The binder covers a mostly helical face of its target, the PadR N-terminal domain-containing transcription regulator from a Thermoprotei archaeon. One target helix presents isoleucines and a tyrosine among positively charged side chains, and neighboring strands add a tryptophan and more charge. The starting design, a 67-residue minibinder, meets this surface with two helices and the loop between them. All structures and binding effects here are computed estimates, and none has been tested by experiment.

Target sequence: MCYSDKYCRGPHLIKDIPVRGLMRIAILSIIKQKPVYGSEIHQIVRNKIGLDVPKSIIYILLRRMERNGFIISNWDVSGSGPAKRVYRITDMGLEYLNDSIDRLRKVVPIISNIIDIFEKGDRNE

Starting binder: PELTEEELEEFIIGVADYLIDETPDGEVSRDGYRVLNRVMDMSPDELRALIARYPDPADAIAYLRQQ

Each candidate makes substitutions in the baseline, the leading binder at that point, and is compared with it.

## Candidate 1

Q: What happens when binder Glu27 changes to Tyr and Tyr33 to Gln?

A: The candidate scores far below the baseline. Loop residue Glu27 hydrogen bonds to target Ser39 and Tyr59, whereas tyrosine rests against target Pro82. In the second helix, Gln33 still meets target Trp75 and Arg85 but lacks the original hydrogen bonds to Glu66, Ser73 and Arg85. The binder also sits differently, and either substitution could be responsible.

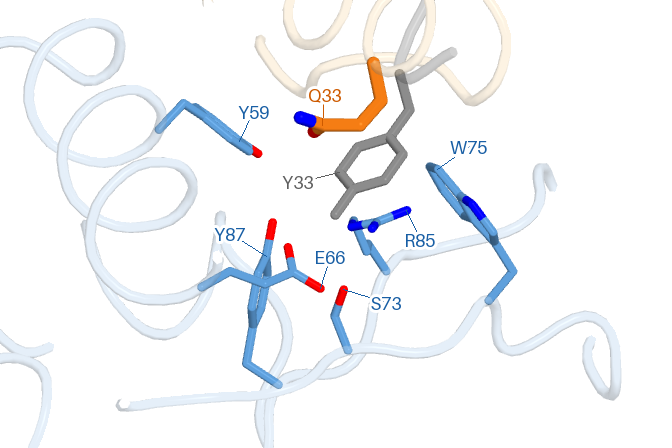
Binder Tyr33 to Gln near target Glu66, Ser73, Trp75 and Arg85, with the old side chain gray, the new one orange and target residues blue. Throughout, dashed lines are the polar contacts of just the one model drawn; the text goes by what most predictions agree on, which may be fewer bonds.

## Candidate 2

Q: How does the binder fare with Asp17 to Leu and Glu27 to Leu?

A: It is much less likely to bind, by the model. Leucine cannot reproduce the hydrogen bonds from Asp17, in the first helix, to target Ser56, or from Glu27 to target Ser39 and Tyr59. The model finds no reliable placement for this binder, so its new contacts are unknown.

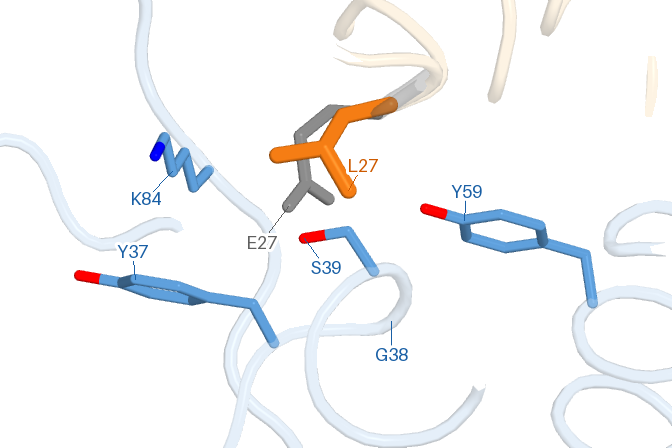
Binder Glu27 to Leu, laid onto the baseline's pose, near target Ser39, Tyr59 and Lys84.

## Candidate 3

Q: What does Val28 to Ile do in the binder's loop?

A: It is predicted to stabilize the complex. Both side chains lie against target Tyr59, and isoleucine's extra carbon may cover the ring a little better. Ile28 joins the baseline.

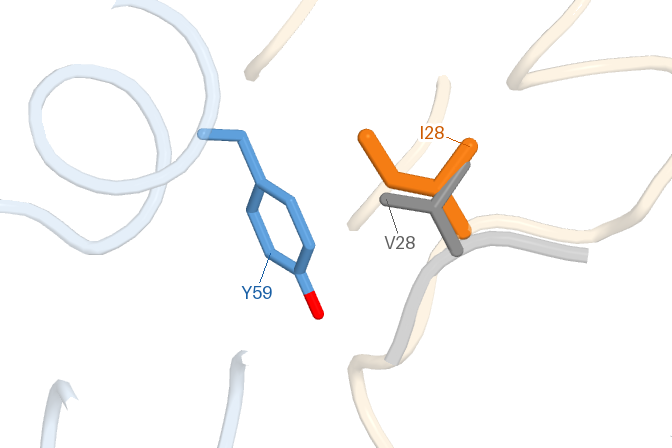
Binder Val28 to Ile beside target Tyr59.

## Candidate 4

Q: What follows from changing binder Asp17 to Asn?

A: The candidate scores level with the baseline, which keeps Asp17. The neutral amide still hydrogen bonds to target Ser56, suggesting that this contact needs no negative charge.

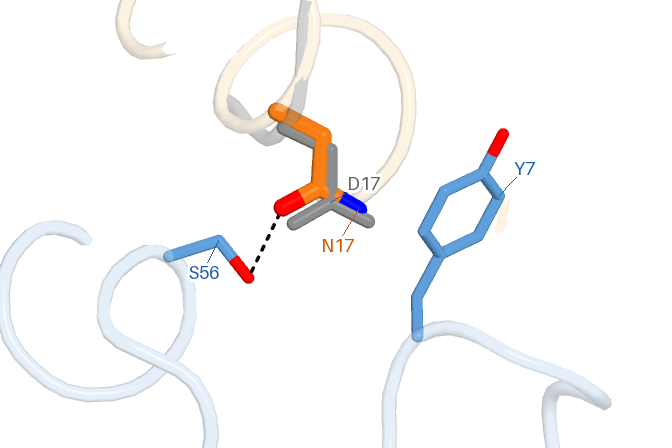
Binder Asp17 to Asn near target Tyr7 and Ser56.

## Candidate 5

Q: What is the effect of Ile12 to Met with Glu27 to Tyr in the binder?

A: The pair is predicted to destabilize the complex severely. In the first helix, Ile12 sits against target Ile60, while methionine only grazes Ile60 and Arg64. Tyr27 again trades the hydrogen bonds with target Ser39 and Tyr59 for contact with Pro82. Suspicion falls on the recurring loss of Glu27, though it has not been replaced alone.

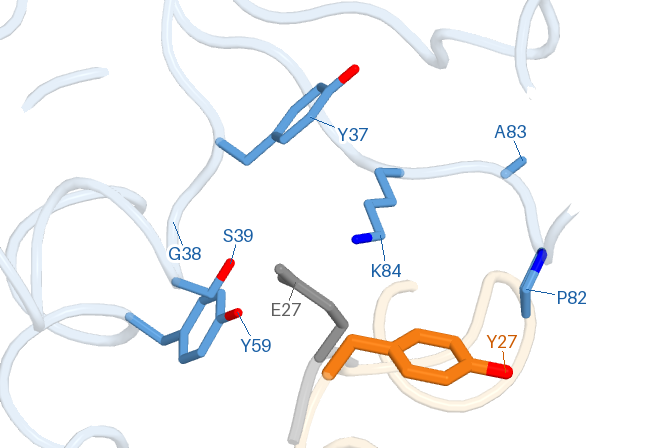
Binder Glu27 to Tyr near target Ser39, Tyr59, Pro82 and Lys84.

## Candidate 6

Q: How does Ile20 to Leu, in the binder's first helix, compare?

A: Predicted binding is about the same, and Ile20 stays. Both isomers contact target Lys55, Ser56 and Tyr59. The binder's backbone gains a hydrogen bond from Ile28 to target Tyr59, but loses those from Gly26 to target Lys55 and Met40 to target Arg67.

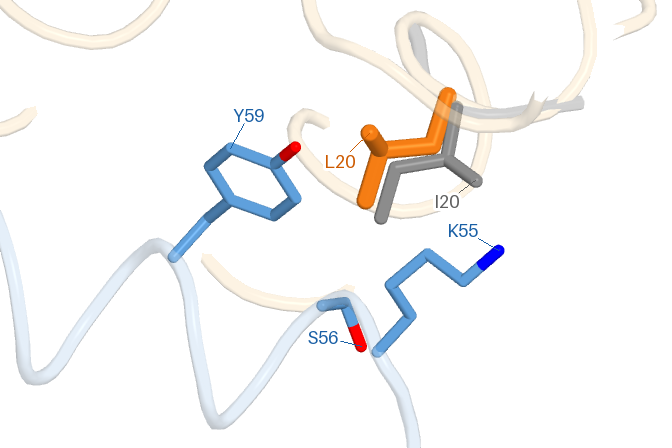
Binder Ile20 to Leu beside target Lys55, Ser56 and Tyr59.

## Candidate 7

Q: What comes of binder Glu10 to Lys together with Tyr33 to Ile?

A: The candidate scores alongside the baseline and is not kept. Position 10, in the first helix, has no lasting target contact with either charge. Ile33 gives up the hydrogen bond to target Glu66 but still lies against Trp75 and Arg85, so packing may be this position's main job. Elsewhere, binder Glu27 gains a hydrogen bond to the target's Ser39 backbone, and binder Gly26 loses its bond to target Lys55.

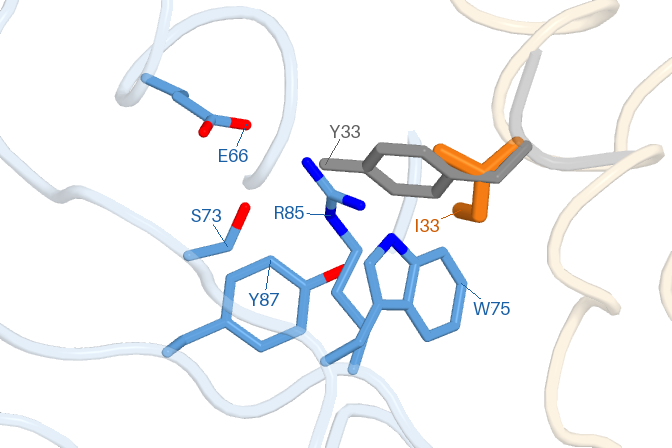
Binder Tyr33 to Ile near target Glu66, Trp75 and Arg85.

## Candidate 8

Q: What happens with Glu6 to Ala in the binder's first helix?

A: Predicted stability is essentially unchanged, so Glu6 remains. Neither residue holds a consistent contact with the target, which probably explains why removing the charge matters little.

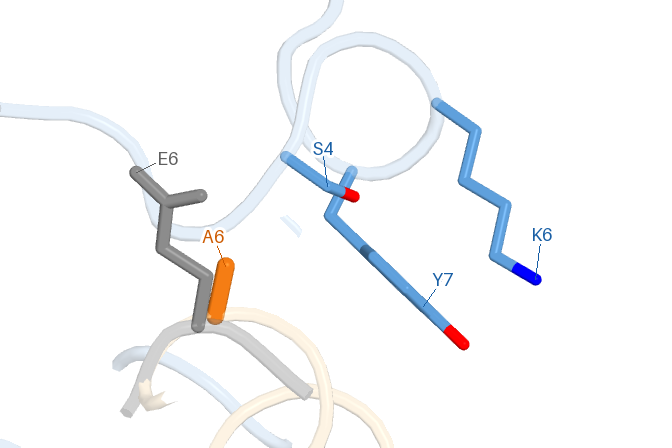
Binder Glu6 to Ala with target Ser4, Lys6 and Tyr7.

## Candidate 9

Q: How does the model judge Arg30 to Ser in the binder's second helix?

A: This candidate is less likely to bind, by the model. Both residues touch target Trp75, but serine presumably covers less of the broad ring and has no positive charge to offer it. Binder Asp41's neighbor Met40 also loses its backbone hydrogen bond to target Arg67, while binder Asn37 gains a hydrogen bond to target Arg63.

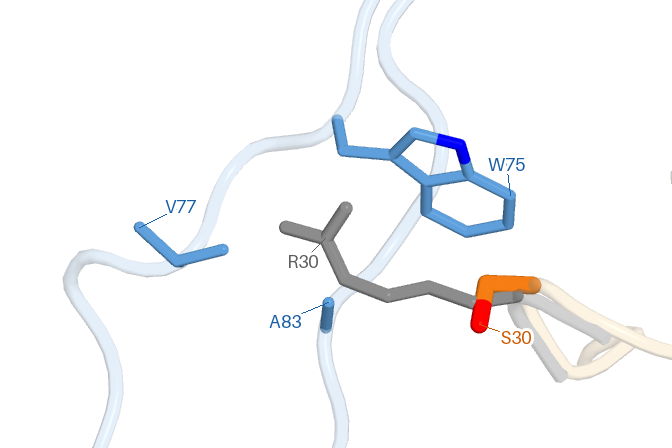
Binder Arg30 to Ser near target Trp75, Val77 and Ala83.

## Candidate 10

Q: What results from Asp17 to Ala and Ile20 to Ser in the binder?

A: The pair scores above the baseline, and both substitutions are carried forward. Ala17 merely brushes target Ser56, its former hydrogen-bond partner, and Ser20 keeps contact with target Lys55 and Tyr59 but leaves Ser56.

The gains lie nearby: binder Asp21 and Asp25 form salt bridges with target Lys55 and Lys84, respectively. The binder's Gly26 backbone switches its hydrogen bond from target Lys55 to Tyr59, while binder Glu27 loses its own bond to that tyrosine. Smaller side chains may let the loop settle against the lysines, though neither substitution can be credited separately.

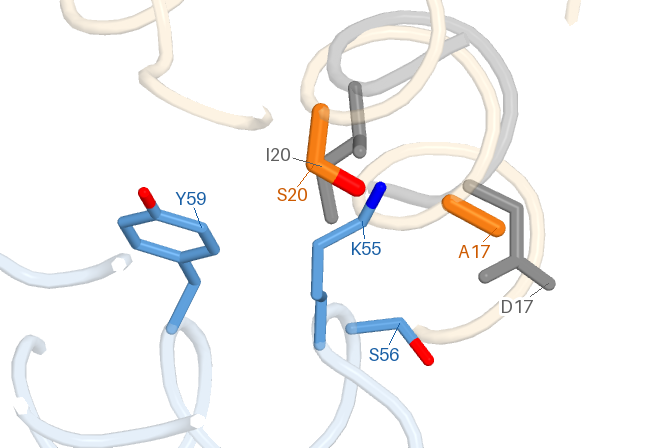
Binder Asp17 to Ala and Ile20 to Ser near target Lys55, Ser56 and Tyr59.

## Candidate 11

Q: What does Gly26 to Met do in the binder's loop?

A: A large destabilization of the complex is predicted. Methionine keeps the backbone hydrogen bond to target Tyr59 and adds contact with Lys55, while binder Tyr33 loses its hydrogen bond to target Ser73. These changes hardly explain so large a drop. The loop may need glycine's small size or its freedom to adopt unusual backbone angles.

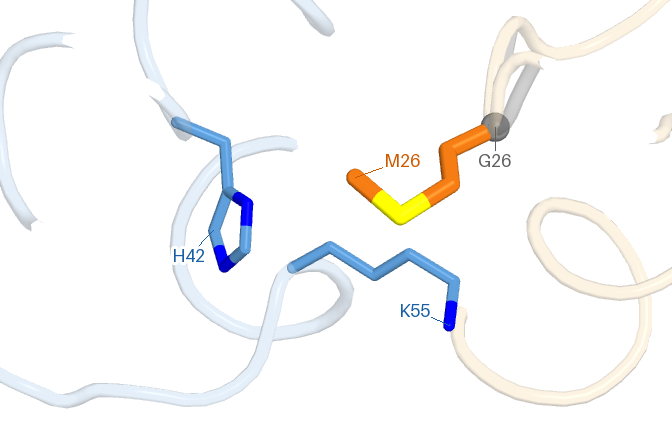
Binder Gly26 to Met near target His42 and Lys55.

## Candidate 12

Q: How does binder Ile12 to Glu fare?

A: It scores about even with the baseline, and Ile12 is retained. Glutamate exchanges nonpolar contact with target Ile60 for a salt bridge to Arg64, and binder Ile13 also loses touch with Ile60. The new charge pair seems to offset the lost packing.

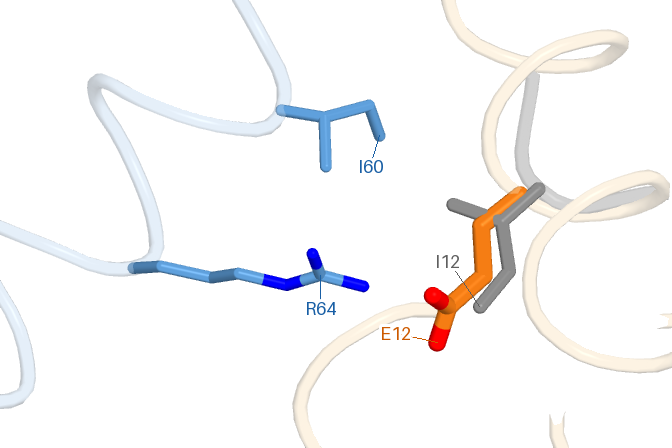
Binder Ile12 to Glu near target Ile60 and Arg64.

## Candidate 13

Q: What happens when binder Ile28 returns to Val?

A: The candidate is about as likely to bind, by the model, and Ile28 stays. Either residue rests against target Tyr59. The contacts do not explain why isoleucine's earlier advantage disappears; it may depend on the surrounding residues.

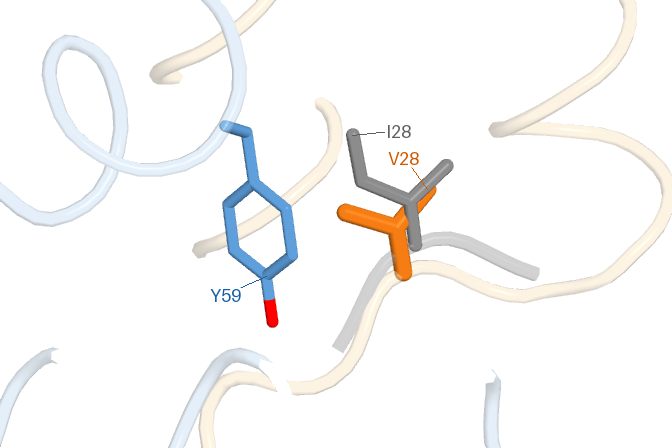
Binder Ile28 to Val beside target Tyr59.

## Candidate 14

Q: What is the effect of binder Ile13 to Glu with Gly26 to Tyr?

A: The candidate falls far below the baseline in score. Glu13, in the first helix, still meets target Ile57 and Ile60, placing a charge against nonpolar side chains. Tyr26 retains the backbone hydrogen bond to target Tyr59 and leans on Lys55, which loses its contact with binder Ser20 and its salt bridge with binder Asp21. Binder Tyr33 also loses its bond to target Ser73. Crowding at position 26 would fit the methionine result, but Glu13 may contribute.

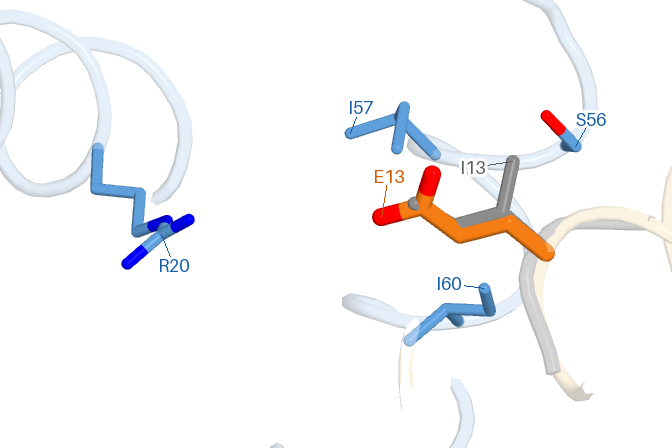
Binder Ile13 to Glu near target Arg20, Ile57 and Ile60.

## Candidate 15

Q: What follows from Asp41 to Glu in the binder's second helix?

A: Binding becomes far less likely, by the model. Aspartate forms salt bridges with target Arg63 and Arg67, but glutamate keeps only Arg63, and binder Tyr33 loses its hydrogen bond to target Ser73. The charge is identical, so the longer side chain probably misplaces the carboxylate.

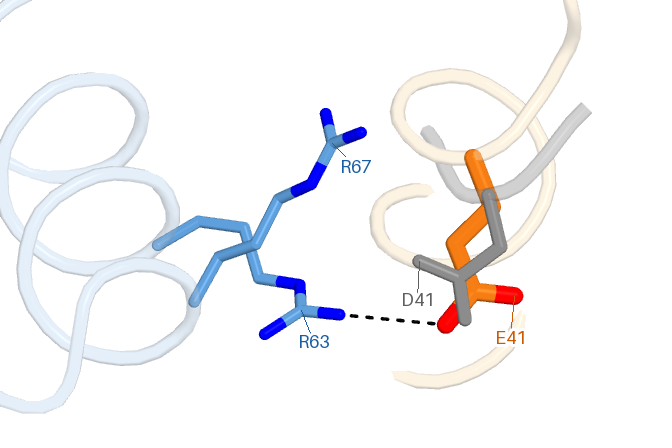
Binder Asp41 to Glu beside target Arg63 and Arg67.

## Candidate 16

Q: How does Ser29 to Asp, in the binder's loop, compare?

A: It makes no clear difference to predicted stability and is not adopted. Both residues only skim target Trp75, apparently leaving the added charge little to do.

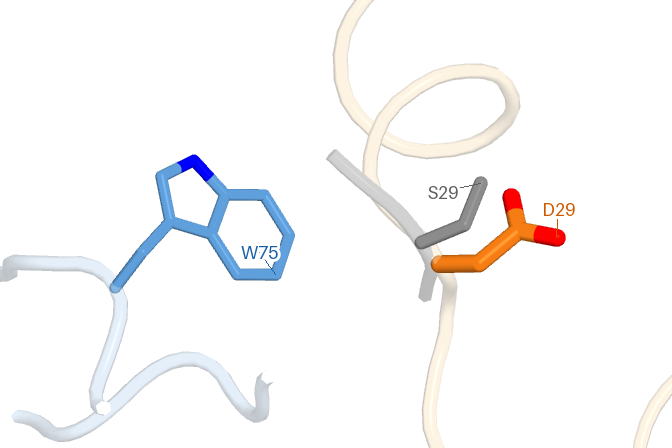
Binder Ser29 to Asp near target Trp75.

## Candidate 17

Q: What comes of Asp25 to Tyr and Glu27 to Phe in the binder's loop?

A: The candidate scores far below the baseline. There, Asp25 forms a salt bridge with target Lys84, while Glu27 lies against that lysine and hydrogen bonds to the side chain and backbone of target Ser39. The model cannot place the variant with confidence. Uncharged rings probably suit this polar patch poorly, though their separate effects are unknown.

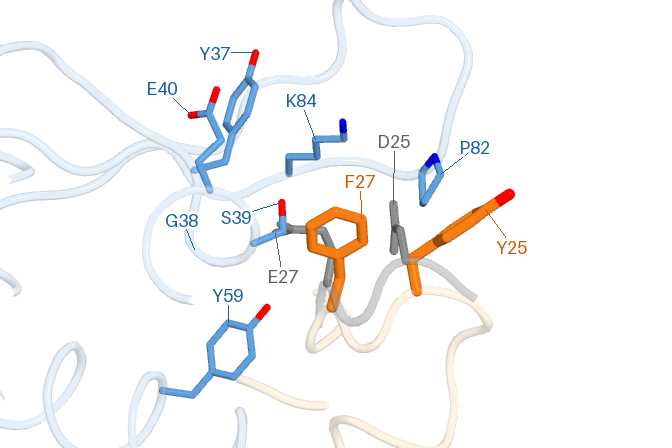
Binder Asp25 to Tyr and Glu27 to Phe near target Tyr37, Ser39 and Lys84.

## Candidate 18

Q: What happens when binder Arg30 changes to Lys?

A: Predicted binding holds steady, and the baseline keeps Arg30. Lysine also lies against target Trp75. Set beside the serine result, this suggests that the ring favors a long, positively charged partner, although length and charge have not been separated.

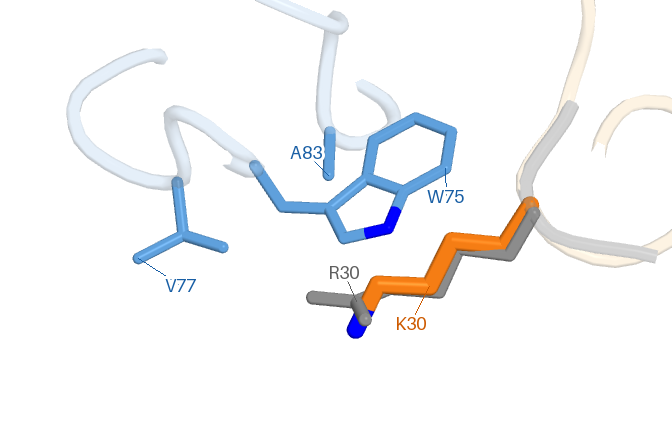
Binder Arg30 to Lys near target Trp75, Val77 and Ala83.

## Candidate 19

Q: How does the binder fare with Leu36 to Phe and Asn37 to Asp in its second helix?

A: The pair is predicted to stabilize the complex, and both substitutions enter the baseline. Leu36 scarcely reaches target Tyr59, whereas phenylalanine fits against Tyr59, Ile60 and Arg63. Asp37 stays beside target Arg63 and turns a hydrogen bond into a salt bridge. Fuller packing and charge pairing could each help. The gain comes even though binder Tyr33 loses its hydrogen bonds to target Glu66 and Ser73, suggesting that they are dispensable.

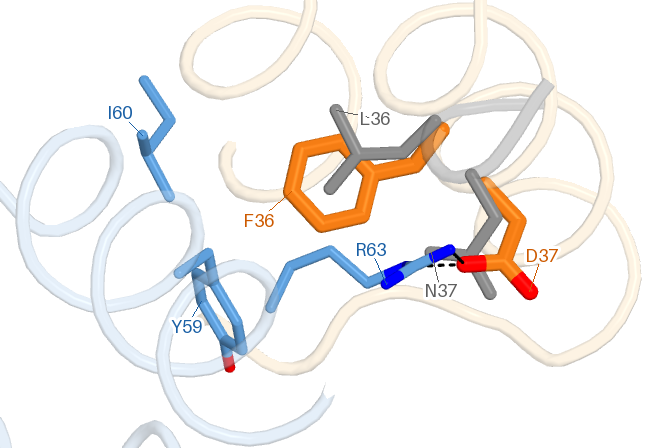
Binder Leu36 to Phe and Asn37 to Asp beside target Tyr59, Ile60 and Arg63.

## The final design

Candidate 19 is the best design overall, carrying Asp17 to Ala, Ile20 to Ser, Val28 to Ile, Leu36 to Phe and Asn37 to Asp. It scores far above the starting binder, and its interface is predicted with confidence.

Final binder: PELTEEELEEFIIGVAAYLSDETPDGEISRDGYRVFDRVMDMSPDELRALIARYPDPADAIAYLRQQ

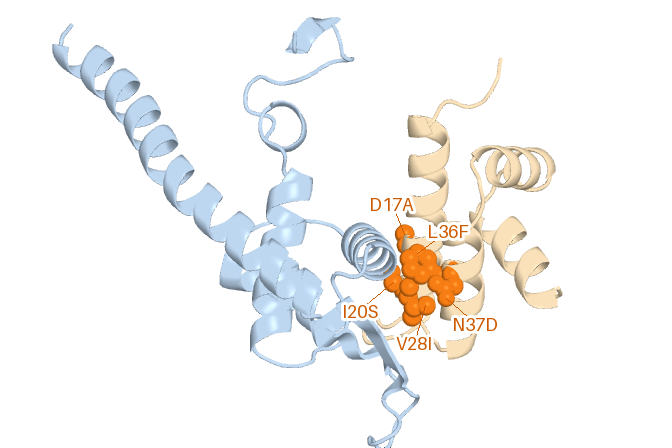
The whole final complex, with the target pale blue, the binder pale orange and side chains that differ from the start as orange spheres.

## What this target wants

The predictions favor a nonpolar center surrounded by well-placed acidic groups. Binder Ile12, Ile13, Ala16, Ile28, Phe36 and Met40 cover the patch formed by target Ile57, Tyr59 and Ile60, although position 12 also accepts glutamate. Around it, binder Glu9 pairs with target Arg64, Asp21 with target Lys55, Asp25 with target Lys84, Asp37 with target Arg63, and Asp41 with target Arg63 and Arg67.

The model also favors small residues at binder positions 17 and 20 as a pair, glycine at 26, and glutamate at 27 facing target Ser39. Against target Trp75, arginine or lysine suits binder position 30, while position 33 appears to need packing more than hydrogen bonds. Binder positions 6, 10 and 29 tolerate the substitutions tried.

The clearest changes to avoid, by these predictions, are a bulky residue at binder position 26, serine at 30 and the longer glutamate at 41. Every candidate that replaces binder Glu27 with a large, uncharged residue also scores far lower, though always in company with another substitution.